A nanobody against the bacterial endoribonuclease YbeY

A phenylalanine sat on one of the target's helices, an oily ring with a glutamate on one side and a lysine on the other. It belonged to the site on YbeY, a bacterial enzyme involved in ribosomal RNA maturation, where our nanobody was modelled. Every structure here was computed, and each verdict on binding was a prediction drawn from the modelled interface, with nothing measured.

The target sequence: MLKINFNKRVKCSWTSGRIKKVFNIISSRIKISGELEINIVGEKEIKDLNFRYRKKNKVTDVLSFAWQEDSVVKTKNLGQIYICYPQIERQAKEFKVLVEEEFVRMLTHGFLHIIGYNHEKNKDAKKMFKIQEEVVGEVFKN

The starting nanobody: QVQLVETGGGLVQPGGSLRLSCTASGFSFSFYRITWYRQAPGKQRELVAVINRSGDKTNYTDSVRGRFTISRDNTKNMVYLQMNSLKPEDTAVYYCNVHPSGSWGQGTQVTVSS

The two are predicted to dock like this:
């Protein structure tokens, strides 16, 4: 059973209920349990986090912080996801996709990293991106 | 983590053409959306063009629309930027990048001068 703690620090249409619907779809593909914090933030906050924890003084779309990288399945607290909504809006415009679609893509991407997925090898990338795009497709089918 | 190599830059006269290439060794582009950026001396890096994973959706910054064409060949693990009708303001170092992940290559210099 997954518990979502949702915090919104910028104006956008996303709600706790919409986030939970996305994770219901993710949970149909991946058995998960624990607590997850999801923060929708602005450029200043994500840039500060990116500098503090990644040593990159720039805006990024998503940052994921796993509490323990190799023990995700058994931990009560899975970690934290920070999503920069203004950056998601720019990316959606650039790639000619809906903002809501890009948000779900990056939220799903960030979550898959928290639970131990990566895309360093072609085999791993194929698995991770397959799940990511299936989730995006299903969310917007309904 | 991803190693990107940009090639095809050079010196060209105004109105000329260049074709830039981007490749990655040991890594498949087919899972990624690809972006070209450029950075002129003293300026911030700016978006030039984007292409989706399958290559059927593209977008461009306004200053290059109609002159530049981004394309990809996933079977050859290559992404291209065809640059036509080049202007002095296109002078910059050009970089390709993958999304997500954000890896950068060394870039390739394009100089448009008479």
């Amino acid at each position: 059973m997954l518990k979502i703690n949702f915090n919104k620090r910028v104006k956008c249409s996303w709600t706790s209920g919409r986030i939970k619907k996305v994770f219901n779809i993710i949970s149909s593909r991946i058995k998960i349990s624990g607590e997850l914090e999801i923060n929708i933030v602005g450029e200043k906050e994500i840039k500060d986090l990116n500098f503090r924890y990644r040593k990159k003084n720039k805006v990024t779309d998503v940052l994921s912080f796993a509490w323990q990288e190799d023990s995700v399945v058994k931990t009560k607290n899975l970690g934290q996801i920070y999503i920069c909504y203004p950056q998601i809006e720019r990316q959606a415009k650039e790639f000619k996709v809906l903002v809501e679609e890009e948000f779900v893509r990056m939220l799903t991407h960030g979550f898959l990293h928290i639970i131990g997925y990566n895309h360093e090898k072609n085999k791993d990338a194929k698995k991770m991106f397959k799940i990511q795009e299936e989730v995006v497709g299903e969310v917007f089918k309904n | 983590q991803v190693q990107l190599v940009e090639t095809g830059g050079g010196l060209v006269q105004p109105g000329g053409s260049l074709r830039l290439s981007c490749t990655a060794s040991g890594f498949s582009f087919s899972f990624y959306r690809i972006t070209w950026y450029r950075q002129a001396p003293g300026k911030q890096r700016e978006l030039v063009a984007v292409i989706n994973r399958s290559g059927d959706k593209t977008n461009y910054t306004d200053s290059v629309r109609g002159r530049f064409t981004i394309s990809r060949d996933n079977t050859k693990n290559m992404v291209y930027l065809q640059m036509n009708s080049l202007k002095p303001e296109d002078t910059a170092v050009y970089y390709c990048n993958v999304h997500p992940s954000g890896s950068w290559g060394q870039g390739t210099q394009v100089t448009v001068s008479s």

Numbering ran sequentially along each chain, without an antibody scheme. That phenylalanine was the target's Phe95, and a second ring, Phe129, lay elsewhere in the site. Each candidate was made from the running best and compared with it. Throughout, mutated residues are the binder's, and their contact partners are the target's.

The first candidate combined Phe27 to Asn and Phe31 to Leu in CDR1 with Ser101 to Gly in CDR3. Phe31 had rested against Ala125, Lys126 and Phe129, while Phe27 grazed Asn122 and Ser101 grazed His119. It was predicted to bind better and became the running best. Leucine kept all three partners, the other two positions stayed peripheral, and the binder's Arg53 no longer sat near the target's like-charged Arg105. Less repulsion may have helped, but no single mutation could be credited.

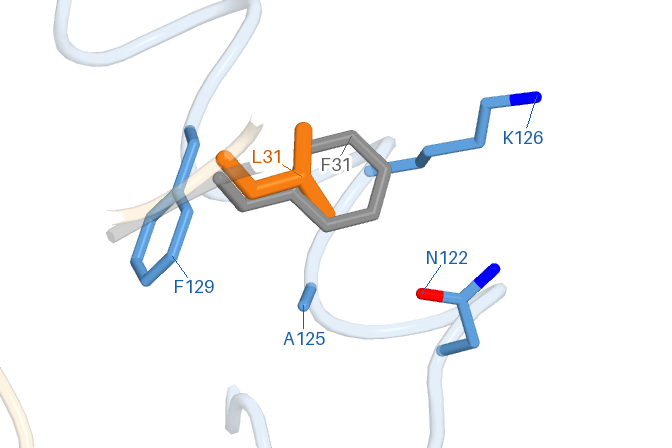
Phe31 to Leu beside Asn122, Ala125, Lys126 and Phe129, with the old side chain gray, the new one orange and target residues blue. Dashes in these pictures mark polar contacts in a single prediction; some don't hold up in repeat predictions, and the text doesn't count them.

Ile34 to Met changed a CDR1 residue with no lasting target contact. Computed binding stayed about level, and the mutation was left behind. Methionine only brushed Phe95, and the binder's Val50 settled against Glu94, apparently adding little.

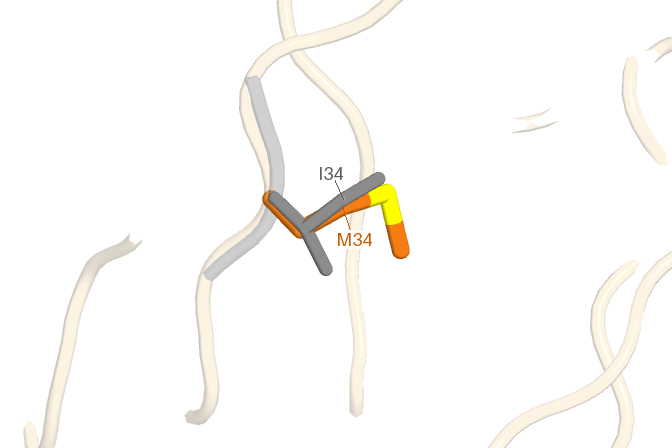
Ile34 to Met, with no target residue close enough to draw.

Val50 to Leu enlarged a CDR2 side chain that lay against Phe95. Predicted affinity decreased sharply. Leucine reached both Glu94 and Phe95, but the nanobody moved, gaining contacts with His119 while losing hydrogen bonds to Asn122, Lys96 and Glu94. The extra bulk probably did not fit the original arrangement.

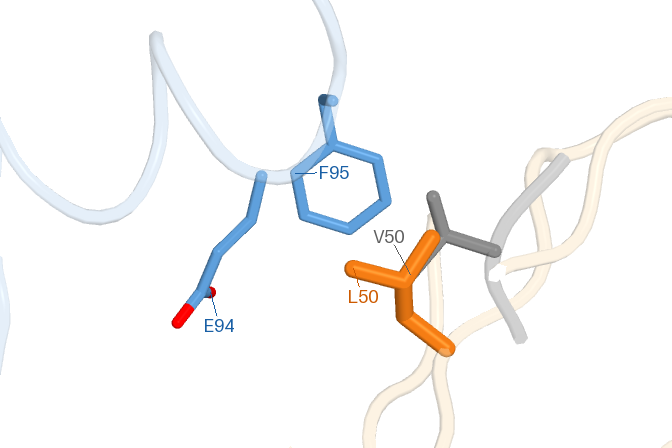
Val50 to Leu beside Glu94 and Phe95.

Thr35 to Ile replaced a CDR1 residue that just skimmed Phe95. The predicted effect was neutral, so threonine stayed. Isoleucine made fuller contact with the ring, showing that an added hydrophobic contact need not bring a gain.

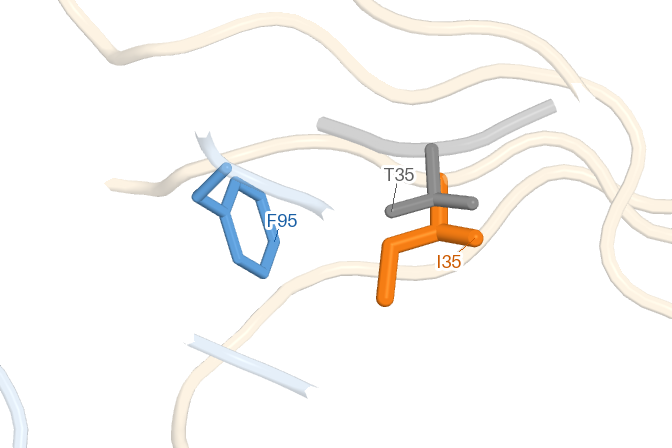
Thr35 to Ile beside Phe95.

Next came Phe29 to Leu in CDR1 with Thr58 to Gln in CDR2. Phe29 had no regular partner, and the backbone of Thr58 hydrogen-bonded to Lys96. Computed binding went up, and both mutations were carried forward. Leu29 still had no regular partner, and Gln58 lost the hydrogen bond and only grazed Lys96. The contacts did not explain this improvement.

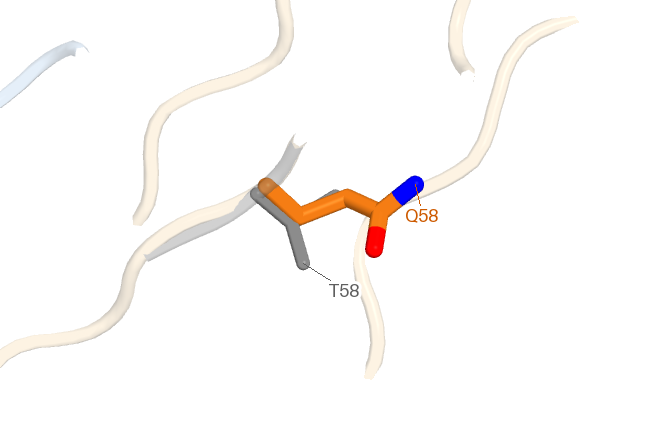
Thr58 to Gln, with no target residue near enough to show.

Ser28 to Thr altered a CDR1 residue whose backbone hydrogen-bonded to Asn122. Predicted affinity was essentially unchanged, and the running best stood. Threonine kept that bond and added another to Asn122, perhaps worth little because water competes for such polar groups.

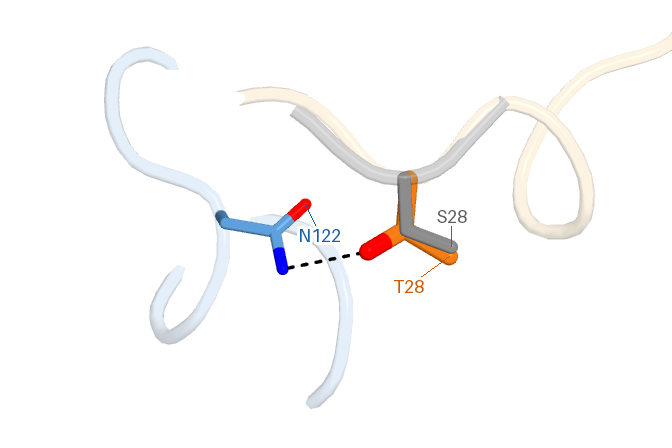
Ser28 to Thr beside Asn122.

Gly26 to Tyr put a large ring where CDR1 had only faint contact with Asn122. This candidate was predicted to bind about equally well and was set aside. Tyrosine's contact was just as faint, suggesting that the position lay at the rim of the interface.

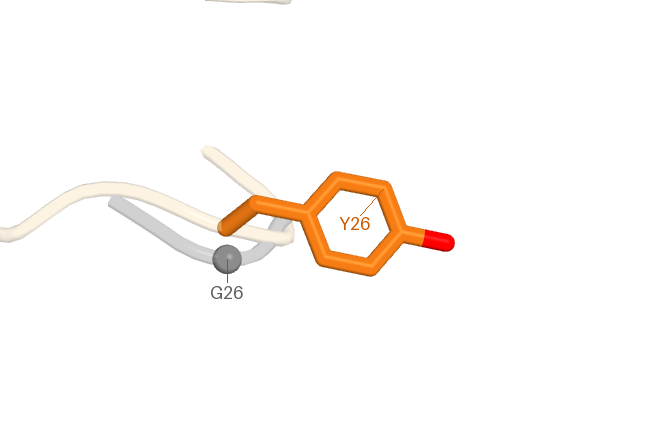
Gly26 to Tyr, with no target residue within drawing range.

Tyr32 to Thr shortened a CDR1 side chain that leaned on Phe129. The predicted effect was strongly negative. Threonine still reached Phe129, but the nanobody repositioned, bringing its first two residues against the backbone of His119. The binder's Leu31 lost Ala125 and Phe129, and its Ser28 lost the bond to Asn122. The broad tyrosine ring had probably helped seat the whole loop.

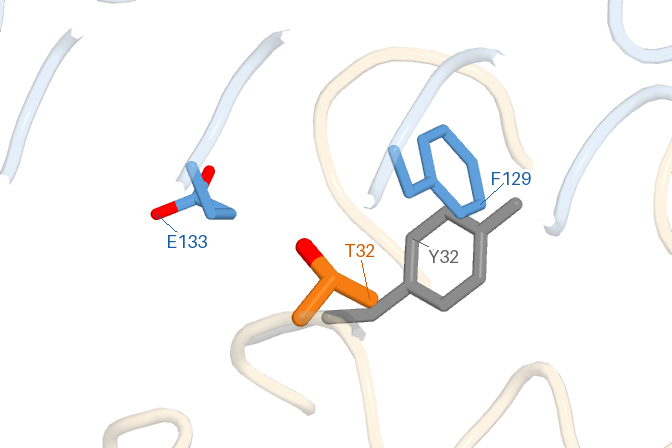
Tyr32 to Thr near Phe129 and Glu133, with the earlier binder superimposed on the candidate's pose.

Gly26 to Leu tested an aliphatic side chain at the glycine bordering Asn122. Computed binding hardly moved, and glycine remained. Like tyrosine, leucine merely brushed Asn122, so the position seemed to have room but little to offer.

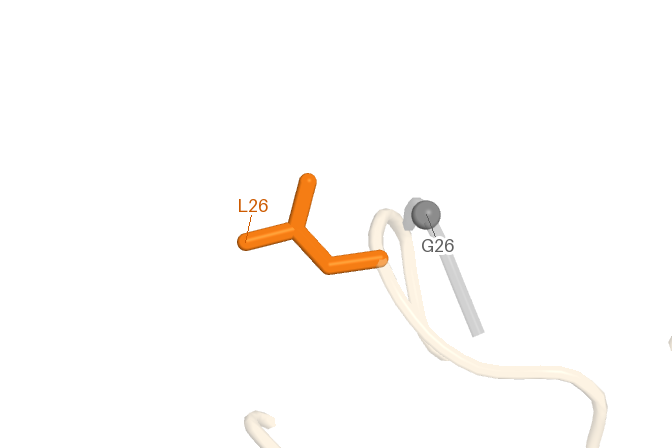
Gly26 to Leu, with no target residue close enough to appear.

One candidate paired Leu31 to Lys with Arg53 to Phe. Leu31 had covered Ala125, Lys126 and Phe129, and Arg53, in CDR2, had lain against Glu133. It was predicted to bind far worse, and no reliable placement on the target emerged. A positive charge on a largely oily patch beside Lys126 could have been responsible, as could the loss of one beside Glu133.

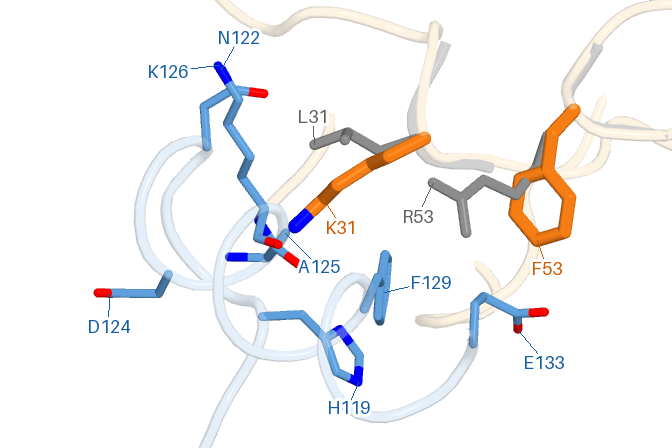
Leu31 to Lys and Arg53 to Phe, overlaid on the earlier design's pose, near target residues including Lys126, Phe129 and Glu133.

Asn27 to Phe and Gly101 to Ser, both reversions, came with His99 to Tyr in CDR3. Asn27 had skimmed Glu120 and Asn122, Gly101 had skimmed His119, and His99 had hydrogen-bonded to Asp61 and touched Met106. Computed binding went down steeply. Phe27 pressed against Glu120, Lys121 and Asn122, while Ser101 had no lasting partner. Tyr99 bonded to Asp61 and Gln91 and met Phe95, but no longer Met106, and the binder's Leu31 lost Phe129. The larger rings may have disturbed the fit, though blame could not be divided.

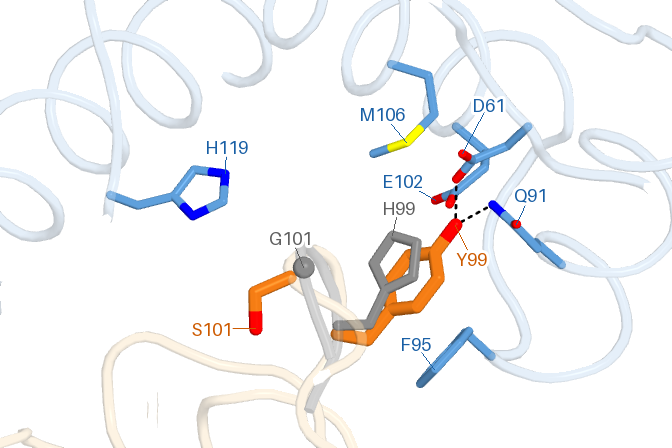
His99 to Tyr and Gly101 to Ser among Asp61, Gln91, Phe95, Glu102, Met106 and His119.

Val50 to Met, Arg53 to Asn and Pro100 to Thr were tried together. Valine had touched Phe95, arginine Glu133, and the CDR3 proline both His109 and Phe129. Predicted affinity decreased greatly, and the model gave no dependable arrangement from which to read contacts. Added length at 50, a lost charge at 53 and a less rigid CDR3 were all plausible causes.

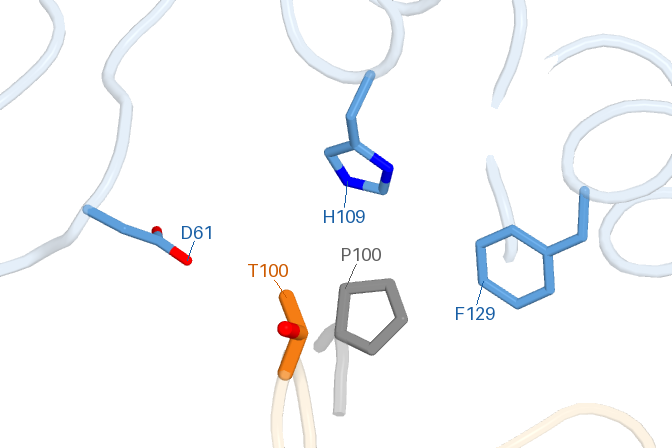
Pro100 to Thr with Asp61, His109 and Phe129.

Arg33 to Tyr replaced a CDR1 residue that lay along Phe95 and formed a salt bridge with Glu102, despite the nearby positive charge of Arg105. The predicted effect was negative and large. Tyrosine kept the Phe95 contact but lost the salt bridge. The binder's His99 switched its hydrogen bond from Asp61 to Glu102, and its Asn59 let go of the Lys93 backbone. Arginine's charge had apparently helped organize the surrounding bonds.

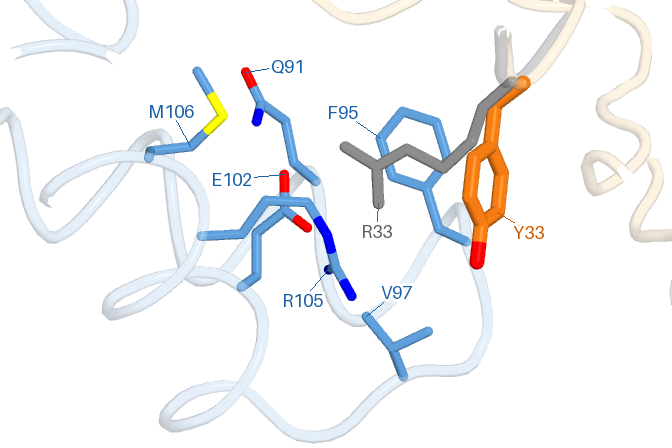
Arg33 to Tyr among Gln91, Phe95, Val97, Glu102, Arg105 and Met106.

Another candidate carried Ser28 to Ala, Arg53 to Pro and, in CDR2, Lys57 to Arg. Ser28 had bonded through its backbone to Asn122, Arg53 had touched Glu133, and Lys57 had grazed Lys96. It was predicted to bind worse. Alanine preserved the backbone bond, which needed no particular side chain, and Arg57 lay more closely against Lys96. Proline lost Glu133, a likely cost, though not one tested alone.

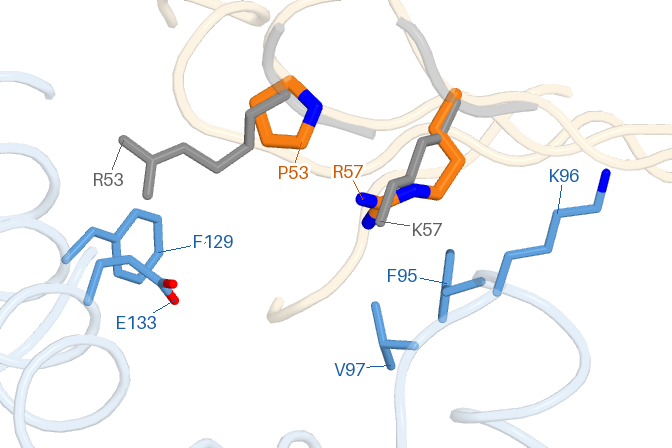
Lys57 to Arg and Arg53 to Pro with Phe95, Lys96, Val97, Phe129 and Glu133.

Arg53 to Lys with Gly101 to Asn changed the residue resting on Glu133 and the one brushing His119. Computed binding went down. Yet lysine formed a salt bridge with Glu133, asparagine still brushed His119, and the binder's His99 gained a hydrogen bond to Gln91. These contacts did not account for the decline. Arginine's broad tip or glycine's backbone freedom may have mattered.

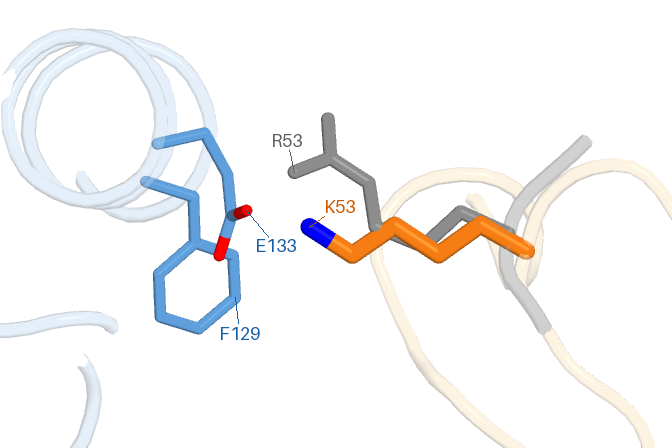
Arg53 to Lys near Phe129 and Glu133.

Leu31 to Ile, Arg53 to Ser and Lys57 to Tyr followed. The old residues had met, respectively, the patch of Ala125, Lys126 and Phe129, the acidic Glu133 and the edge of Lys96. Predicted affinity decreased by a wide margin. Isoleucine lost Lys126, serine found no lasting partner, and tyrosine lay against Phe95 and Lys96. The nanobody sat differently, its Asn27 gaining bonds to His119 and Glu120 while its Asn59 lost Lys93, Glu94 and Lys96. The new contacts seemed a poor exchange for that CDR2 grip.

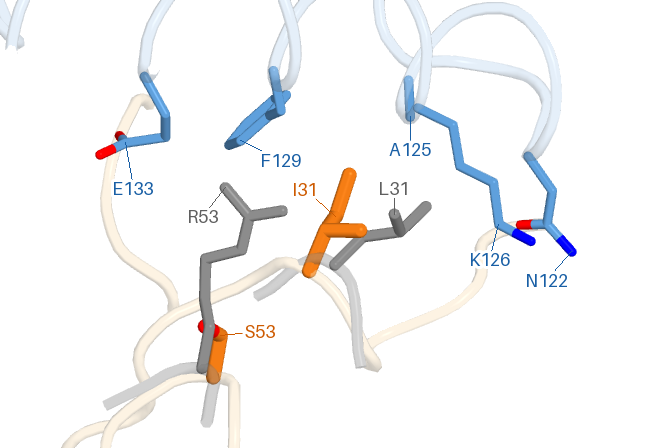
Leu31 to Ile and Arg53 to Ser with Asn122, Ala125, Lys126, Phe129 and Glu133.

Arg33 to Met was paired with Lys57 to Arg. Arg33 had engaged Phe95 and Glu102, while Lys57 had only lightly touched Lys96. This candidate was predicted to bind much worse. Methionine kept Phe95 without the salt bridge, and Arg57 had no regular partner. As with tyrosine at 33, the binder's His99 traded Asp61 for Glu102 and its Asn59 lost Lys93. That repetition pointed to the missing charge at 33 as the likely cause.

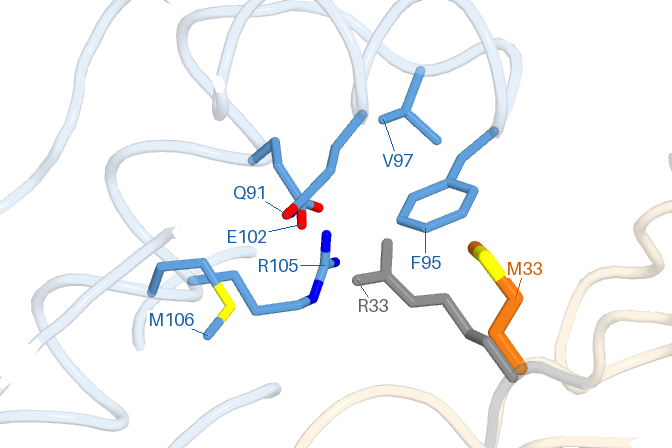
Arg33 to Met among Gln91, Phe95, Val97, Glu102, Arg105 and Met106.

Val50 to Thr swapped a methyl group for a hydroxyl on the side chain facing Phe95. The predicted effect was positive, and this became the running best. Threonine lay against Glu94 and Phe95 and hydrogen-bonded to the Glu94 backbone, while the binder's Lys57 settled against Lys96 and bonded to its backbone. Unlike leucine or methionine, threonine matched valine's size, which probably let it add a bond without crowding.

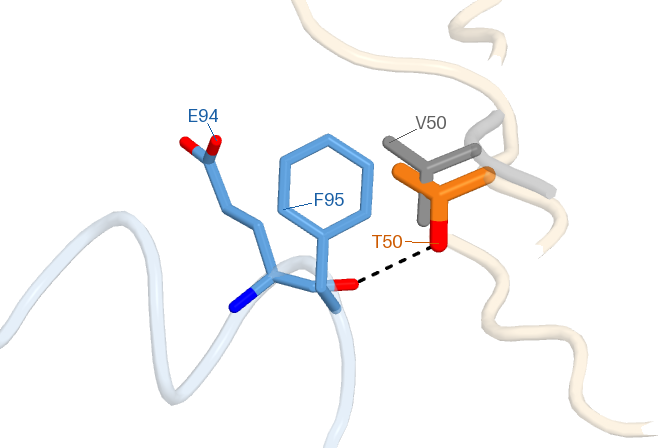
Val50 to Thr beside Glu94 and Phe95.

That candidate was the best overall, with a confidently modelled interface and far better predicted binding than the start. It carried Phe27 to Asn, Phe29 to Leu, Phe31 to Leu, Val50 to Thr, Thr58 to Gln and Ser101 to Gly.

Its sequence: QVQLVETGGGLVQPGGSLRLSCTASGNSLSLYRITWYRQAPGKQRELVATINRSGDKQNYTDSVRGRFTISRDNTKNMVYLQMNSLKPEDTAVYYCNVHPGGSWGQGTQVTVSS

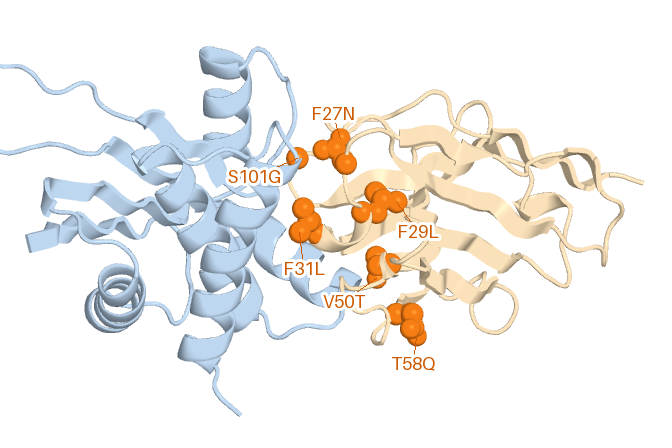
The final complex, with the target pale blue, the binder pale orange and side chains that differ from the start as orange spheres.

So what did this target want? Around its Phe95, the predictions favored arginine at binder position 33, able to touch the ring and pair with Glu102, and a compact, hydrogen-bonding threonine at 50. The best design also bonded to the target's backbone at Lys93, Glu94 and Lys96 through Asn59, Thr50 and Lys57. Around the target's Phe129, the predictions favored the tyrosine ring at 32. They also supported leucine at 31, proline at 100, histidine at 99 for Asp61, and arginine at 53, although these were changed only alongside other mutations.

The substitutions tried at binder positions 26, 34 and 35, and threonine at 28, made little predicted difference. The changes to avoid, by these predictions, were removing the charge at 33, shrinking 32, enlarging 50, and gaining contacts at the expense of the nanobody's seating across both phenylalanines.